Antibody Fv design against a Methanopyrus CBS domain protein

The starting design was an antibody Fv set against a cyclic nucleotide-binding/CBS domain-containing protein from an unclassified Methanopyrus, possibly just one domain of it. All structures and changes in binding described here were computed, not measured.

Target sequence: MPERLYVRDYMVTGVVQVRITDTVRDAVREMVRAGVHGLAVVGPDGELVGVLEEEHIMDLVVERGRDWADILETPVEEVMNPEPAIVEPNDTLLDALEEMERKKTTRAFVLSCEGTPVGVVSVTDVLSAIVQS

Starting design: VH: DVQLQESGPSLVKPSQTLSLTCSVTGDSITSNMWSWIRKFPGNRLEYMGYVMPRGGTRYNPSLKSRISITRDTSKNQYYLDLNSVTTEDTATYYCANYSLDYWGQGTLVTVSA VL: DIVLTQSPATLSVTPGNSVSLSCRASQSIRRSLHWYQQKSHESPRLLIKYAKTLASGIPSRFRGRGRGTRFRLSINSVETEDFGMYFCQQTYESPSTFGGGTKLEIK

Backbone model:
Amino acid sequence: MPERLYVRDYMVTGVVQVRITDTVRDAVREMVRAGVHGLAVVGPDGELVGVLEEEHIMDLVVERGRDWADILETPVEEVMNPEPAIVEPNDTLLDALEEMERKKTTRAFVLSCEGTPVGVVSVTDVLSAIVQS
Amino acid sequence: DVQLQESGPSLVKPSQTLSLTCSVTGDSITSNMWSWIRKFPGNRLEYMGYVMPRGGTRYNPSLKSRISITRDTSKNQYYLDLNSVTTEDTATYYCANYSLDYWGQGTLVTVSA
Amino acid sequence: DIVLTQSPATLSVTPGNSVSLSCRASQSIRRSLHWYQQKSHESPRLLIKYAKTLASGIPSRFRGRGRGTRFRLSINSVETEDFGMYFCQQTYESPSTFGGGTKLEIK
């Protein structure tokens, strides 16, 4: 029952992130290194300020005509979705899915009391949990 | 120590552009995100928008095409331009960092014929 | 836009007593709620971030709590320097918005 499945029980800790001052090159390196398809974007104090997903990079490649030098040096701030989905540990996976849809993103983050990303759940995580229930 | 200081005219005529400068010391404007906020008579605060480290901006939709936030990194300054002002734009204007833990002293701008 | 409703509009207190200020959001903002103090002729001062975390240099008599749609700022043993305006702010959804404020005044 998706209404009984909670974010705290399915989220991944150790959220992979990049700084808002980083480039697409830095972001791609982090995605490849960590085996993830999206990153938290953090500000100067580590606070969550956006989300960068492979889709955003793919859209940029299409837009820029495959000029890889230009693409890789593009700032994260220009490419990111600045409206990340934010959920709490006691939200259901359904709550998380609804928030991801509302924010047009494929992952939702759990924040510390300082606003730093400490947990993440993806659409795939939600769908996997539903199939297994 | 990060310090912010607003400067600009205190009186602007209706239909003109309100232009303000925020001078930042103690931090580079390219290493943080920087905001403009205003406080109307009657203590209503409005978040106007911000500029990001590489120059990208986000604006309050209520201000739409009237607002522009720009910067001059060589002077370590960022700017507010608000076009086509009316008397309803009379407010105290503040510059601040994105997290709003450092604020300028504020500058009152009156829009009056 | 997310509306933040602060109550009461004015709160009169004798120094030494404790108070609690309310901020309600029109929809869940999780814990993305921040509190500010503004004294006469001063700029706003950040007190509490993310509902509960004391900002740097803020005395421990200030305490934030809440999540979702209901938030409170408590001041234990109000001091004369605490009188002024208090505002809440949400950063959950753009545009960021502020509450209408609560004036804390001497009784």

Numbering runs sequentially along each chain; binder residues are marked VH or VL. In the starting model, CDR-H2 lay against target Ile20 and Thr21, with the backbone of VH Arg54, Gly55 and Gly56 hydrogen bonded to target Glu77. VL Arg30, Arg31, Lys49 and Arg67 paired with the target's acidic Glu88, Asp91 and Glu114. CDR-L2 met the target loop from Cys113 to Gly115, and CDR-L3 reached target Glu99, Arg102 and Lys103.

The first trial was VL Tyr50Thr, which was predicted to bind worse than the starting design. The CDR-L2 tyrosine had rested against target Glu114 and Gly115, whereas threonine only grazed target Cys113. The hydrogen bond from VL Thr53 to the Cys113 backbone also disappeared. Threonine was probably too short to cover this loop, and the start remained the working design.

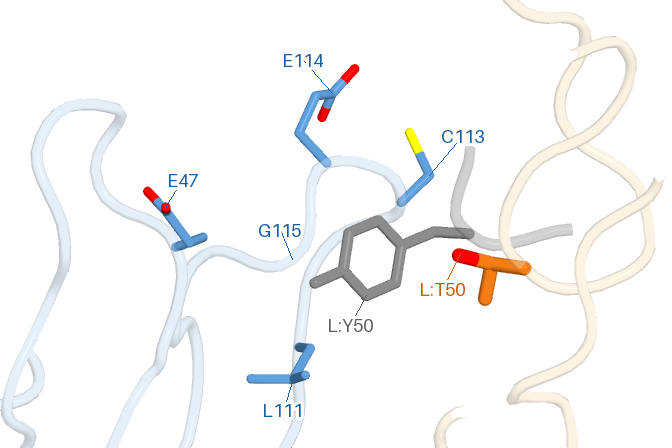
VL Tyr50Thr near target Leu111, Cys113, Glu114 and Gly115, with the old side chain gray, the new one orange and target residues blue. Each close-up shows one of several predicted models, with close polar atoms joined by dashes; the text follows the consensus of the predictions, so the two can differ.

With VH Met33Ile/Pro53Leu/Ser99Arg, binding was expected to fall sharply. In CDR-H1, isoleucine kept little of methionine's contact with target Ile20. VH Leu53 retained the proline's partners and added target Pro44, while VH Arg99 in CDR-H3 formed salt bridges with target Asp45 and Glu114. Across the interface, VL Tyr50 lost Glu114 and VL Thr53 lost its hydrogen bond. The new charge pairs did not rescue the combination, and no single replacement could be blamed.

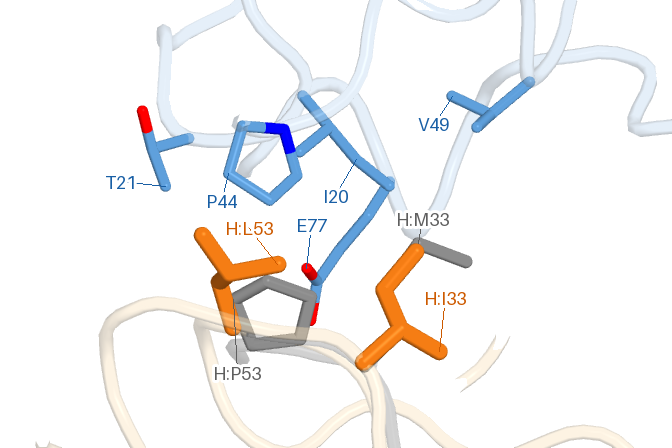
VH Pro53Leu and Met33Ile beside target Ile20, Thr21, Pro44, Val49 and Glu77.

Under VL Arg30Ile, predicted binding was impaired. Isoleucine preserved this CDR-L1 position's contact with target Glu88 but could not make arginine's salt bridge to target Asp91. Although VL Arg67 took up Asp91, the result suggested that this acidic patch favored a positive charge at VL position 30 itself.

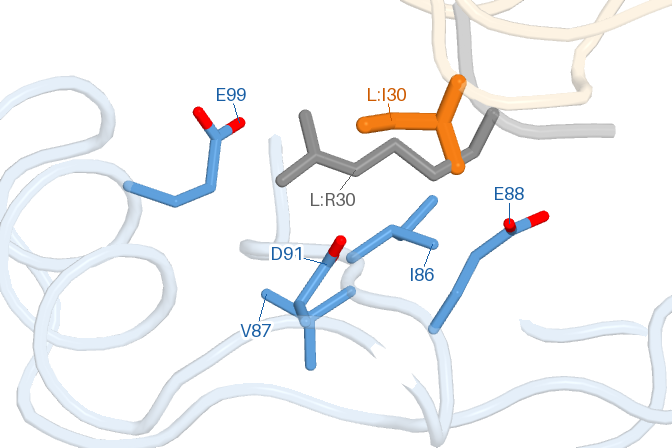
VL Arg30Ile among target Ile86, Val87, Glu88, Asp91 and Glu99.

In this binder, VH Tyr50Leu did not appreciably alter predicted binding. The CDR-H2 tyrosine had only brushed target Pro82, and leucine made no lasting contact, so there was apparently little to lose. VH Met33 and Tyr98 picked up target Val49 without evident benefit, and the replacement was not kept.

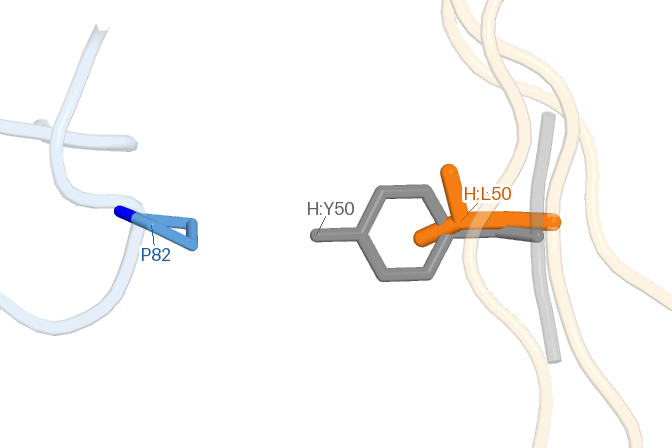
VH Tyr50Leu with target Pro82.

Against the target, VH Pro53Thr was computed to perform far worse than the working design. Proline had nestled against target Ile20 and Thr21. Threonine gave up Ile20 and hydrogen bonded to target Glu77, while VL Tyr50 and Thr53 lost their hold on the target loop at Cys113 to Gly115. Since the earlier leucine variant kept Ile20 and also fared badly, proline's ring may have mattered for shaping CDR-H2 as well as for its nonpolar surface.

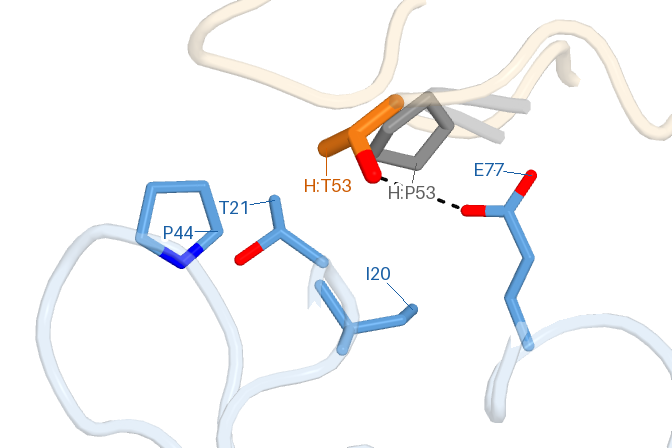
VH Pro53Thr beside target Ile20, Thr21, Pro44 and Glu77.

The VH Arg54Lys/VL Tyr92Asp/VL Glu93Gln variant lost much of its predicted affinity. VH Arg54 had lain along target Pro75 and Glu77 and bonded to the target Thr21 backbone. In CDR-L3, VL Tyr92 had bonded to target Glu99 and Lys103, and VL Glu93 had paired with target Arg102. The variant could not be placed reliably, so its contacts were unknown. An aspartate near Glu99 and the removal of Arg102's charge partner were both plausible costs.

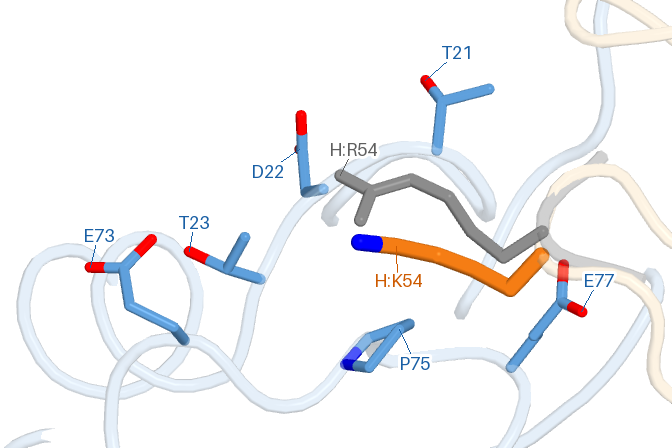
VH Arg54Lys, laid onto the earlier design's pose, near target Thr21, Pro75 and Glu77.

Next to the working design, VL Arg30His/Tyr50Lys/Tyr92Lys was predicted to bind worse. VL His30 lacked the salt bridge to target Asp91, and VL Lys50 touched target Cys113 instead of Glu114 and Gly115. VL Lys92 paired with target Glu99 but sat close to the like-charged target Arg102, while VL Glu93 gained target Lys103 and came near Glu99. On this mixed-charge helix, attraction seemed to bring repulsion with it, though the three effects could not be separated.

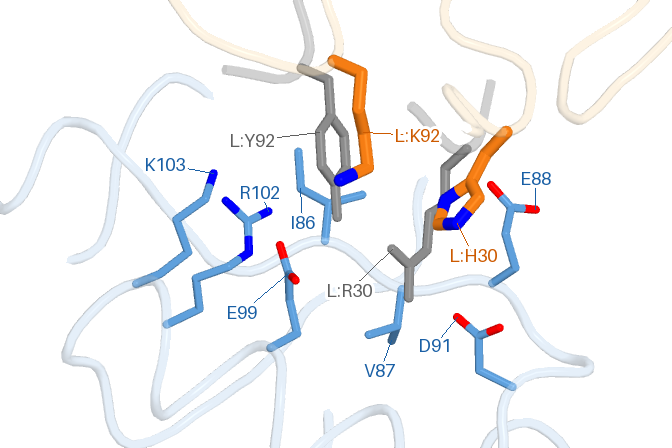
VL Arg30His and Tyr92Lys with target Glu88, Asp91, Glu99, Arg102 and Lys103.

Once VL Ser32Trp was introduced, binding was expected to decrease. The CDR-L1 serine had scarcely reached target Ile86, whereas tryptophan lay against both Ile86 and target Leu111. Added nonpolar contact usually helps, so the contacts did not explain this result. The large ring may have been hard to accommodate.

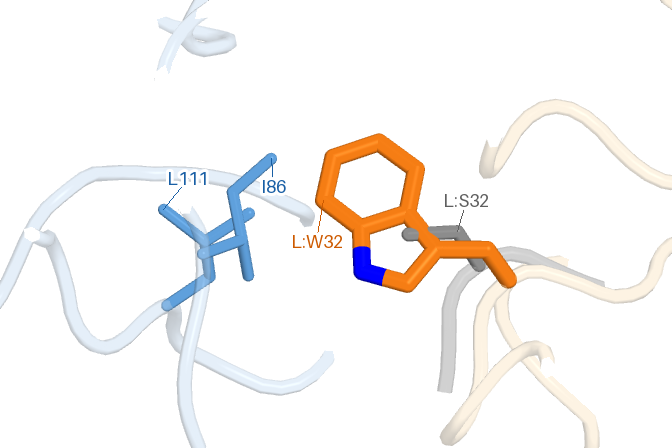
VL Ser32Trp beside target Ile86 and Leu111.

Predicted binding under VL Thr53Ile was roughly preserved. Isoleucine, similarly branched but without a hydroxyl, traded the hydrogen bond to the target Cys113 backbone for nonpolar contact with that residue. VL Tyr50 lost target Glu114 and Gly115 and VL Glu93 lost its salt bridge, while VL Arg30 gained target Glu99 and VL Arg67 gained target Asp91. Losing the CDR-L2 contacts was therefore not always costly, which qualified the reading of the first trial. The working design stayed unchanged.

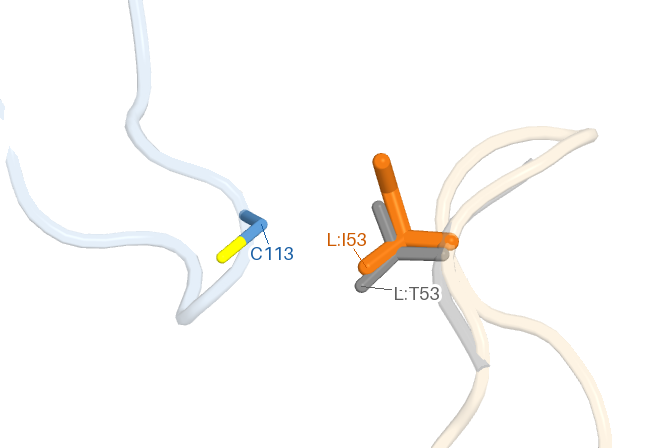
VL Thr53Ile at target Cys113, with the old binder laid onto the new pose.

In this binder, VH Gly56Thr boosted predicted binding. Glycine had held target Glu77 through its backbone alone. Threonine kept that bond, added a side-chain hydrogen bond and settled against the glutamate, and nearby VH Met52 gained target Met80. A small hydroxyl-bearing side chain seemed well suited to the carboxylate already held by this CDR-H2 turn. The variant became the working design.

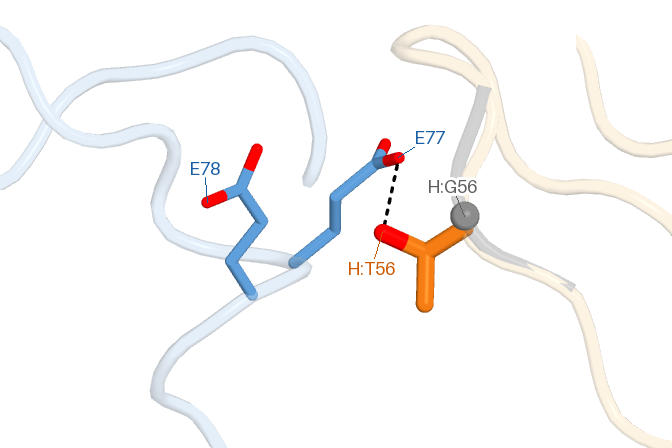
VH Gly56Thr beside target Glu77 and Glu78.

Against the target, VH Arg54Tyr/VH Arg58Lys/VL Arg30Leu was computed to perform far worse than the new working design. The three arginines had engaged the target at Thr21, Pro75 and Glu77, at Pro82, and at Glu88 and Asp91, respectively. No dependable binding arrangement emerged for the variant. Removing two positive charges facing an acidic surface was a possible cause, consistent with the earlier losses involving VH Arg54 and VL Arg30.

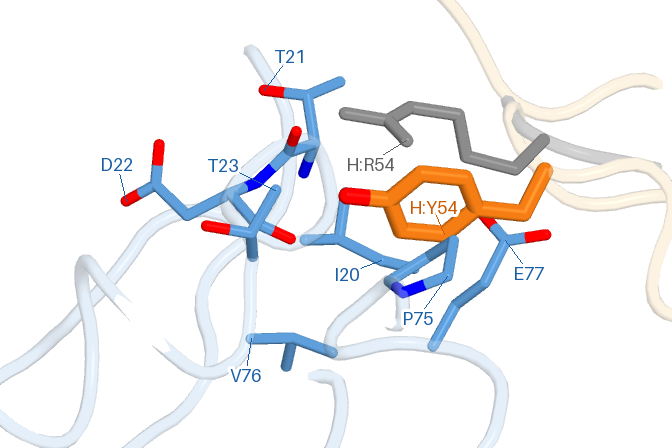
VH Arg54Tyr, laid onto the earlier design's pose, near target Ile20, Thr21, Pro75 and Glu77.

The VH Thr56Arg/VH Ser99Leu/VL Arg30Asp variant lost a great deal of predicted affinity. VH Arg56 gave up threonine's bond to the target Glu77 side chain but reached the backbone of Glu77 and Met80 and touched Pro82. VH Leu99 brought a nonpolar group against target Asp45 and Glu47, which serine had hardly met. VL Asp30 lost the target Asp91 salt bridge and put a negative charge beside target Glu88. That repulsion was a likely contributor, although it was not isolated.

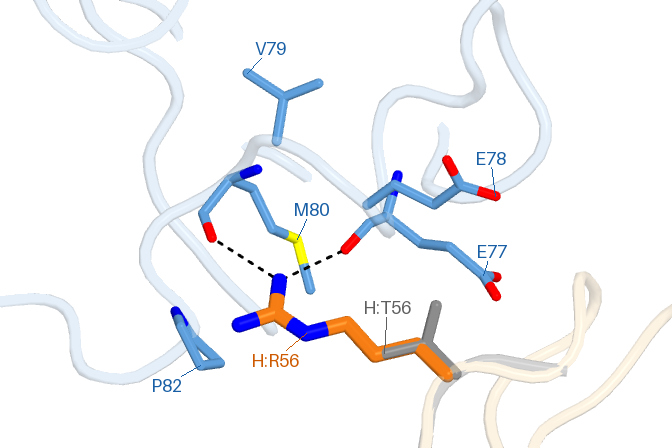
VH Thr56Arg with target Glu77, Met80 and Pro82.

Next to the working design, VH Met33Leu/VH Arg58Ile/VL Tyr92Thr was predicted to bind better. VH Leu33 kept target Ile20 and released target Val49, which VH Tyr98 took up. VH Ile58 maintained the contact with target Pro82, a nonpolar partner that needs no charge. VL Thr92 lost the hydrogen bond to target Glu99 but kept its backbone bond to target Lys103. VL Arg30 also gained target Val87, and VL Tyr50 gained target Leu111. The smaller side chains may have allowed a closer fit, but the credit belonged to the set, and all three were carried forward.

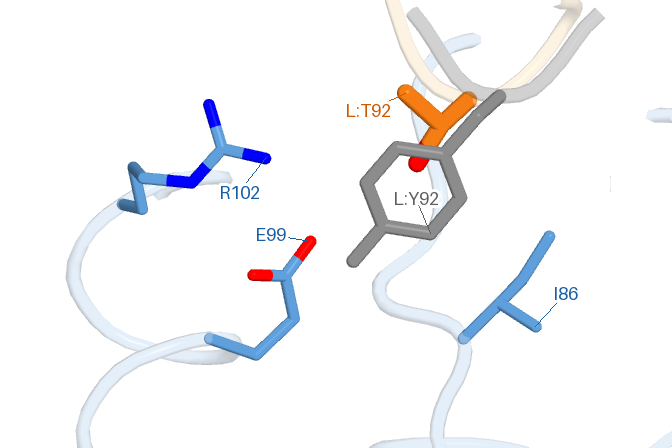
VL Tyr92Thr near target Ile86, Glu99 and Arg102.

With VH Thr30Ser/Leu33Thr/Thr56Pro, binding was expected to drop steeply relative to that design. VH Thr30 had been marginal to target Thr21, VH Leu33 had covered target Ile20, and VH Thr56 had gripped target Glu77. The variant's position on the target was too uncertain to read contacts from. Proline has neither a backbone NH nor a hydroxyl to offer Glu77, and threonine is a shorter, more polar partner for Ile20, so either could have contributed.

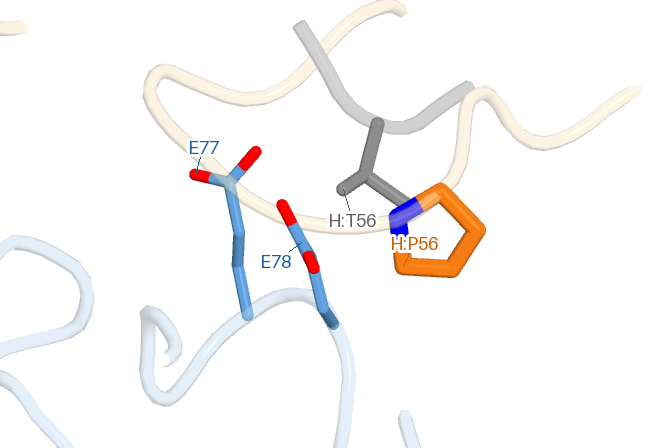
VH Thr56Pro, laid onto the earlier design's pose, beside target Glu77 and Glu78.

The best design overall carried VH Met33Leu/Gly56Thr/Arg58Ile and VL Tyr92Thr. It was predicted to bind better than the start, with a confidently modelled interface.

Final design: VH: DVQLQESGPSLVKPSQTLSLTCSVTGDSITSNLWSWIRKFPGNRLEYMGYVMPRGTTIYNPSLKSRISITRDTSKNQYYLDLNSVTTEDTATYYCANYSLDYWGQGTLVTVSA VL: DIVLTQSPATLSVTPGNSVSLSCRASQSIRRSLHWYQQKSHESPRLLIKYAKTLASGIPSRFRGRGRGTRFRLSINSVETEDFGMYFCQQTTESPSTFGGGTKLEIK

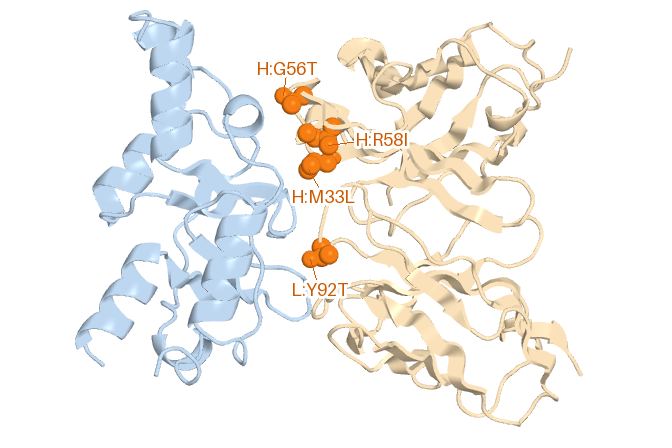
The final complex, with the target pale blue, the binder pale orange and side chains that differ from the start as orange spheres.

The predictions favored a CDR-H2 that held target Glu77 through its backbone, with threonine at VH 56 and proline at VH 53, the two preferences there backed by single replacements. Nonpolar VH Leu33, Met52 and Ile58 suited target Ile20, Met80 and Pro82, and VH Arg54 appeared worth keeping, although it was only changed in combinations. On VL, the predictions favored Arg30 facing target Glu88 and Asp91, tyrosine at 50 over the Glu114 loop, and small serine over tryptophan at 32. VL Thr92 fitted within the best combination, while VL Arg31, Lys49 and Glu93 supplied further salt bridges. VH 50 and VL 53 each tolerated an aliphatic replacement. The predictions argued against removing or reversing the charge at VL 30 and, less firmly, against charged residues at VL 92 or proline at VH 56. Extra contacts alone were a poor guide to predicted affinity.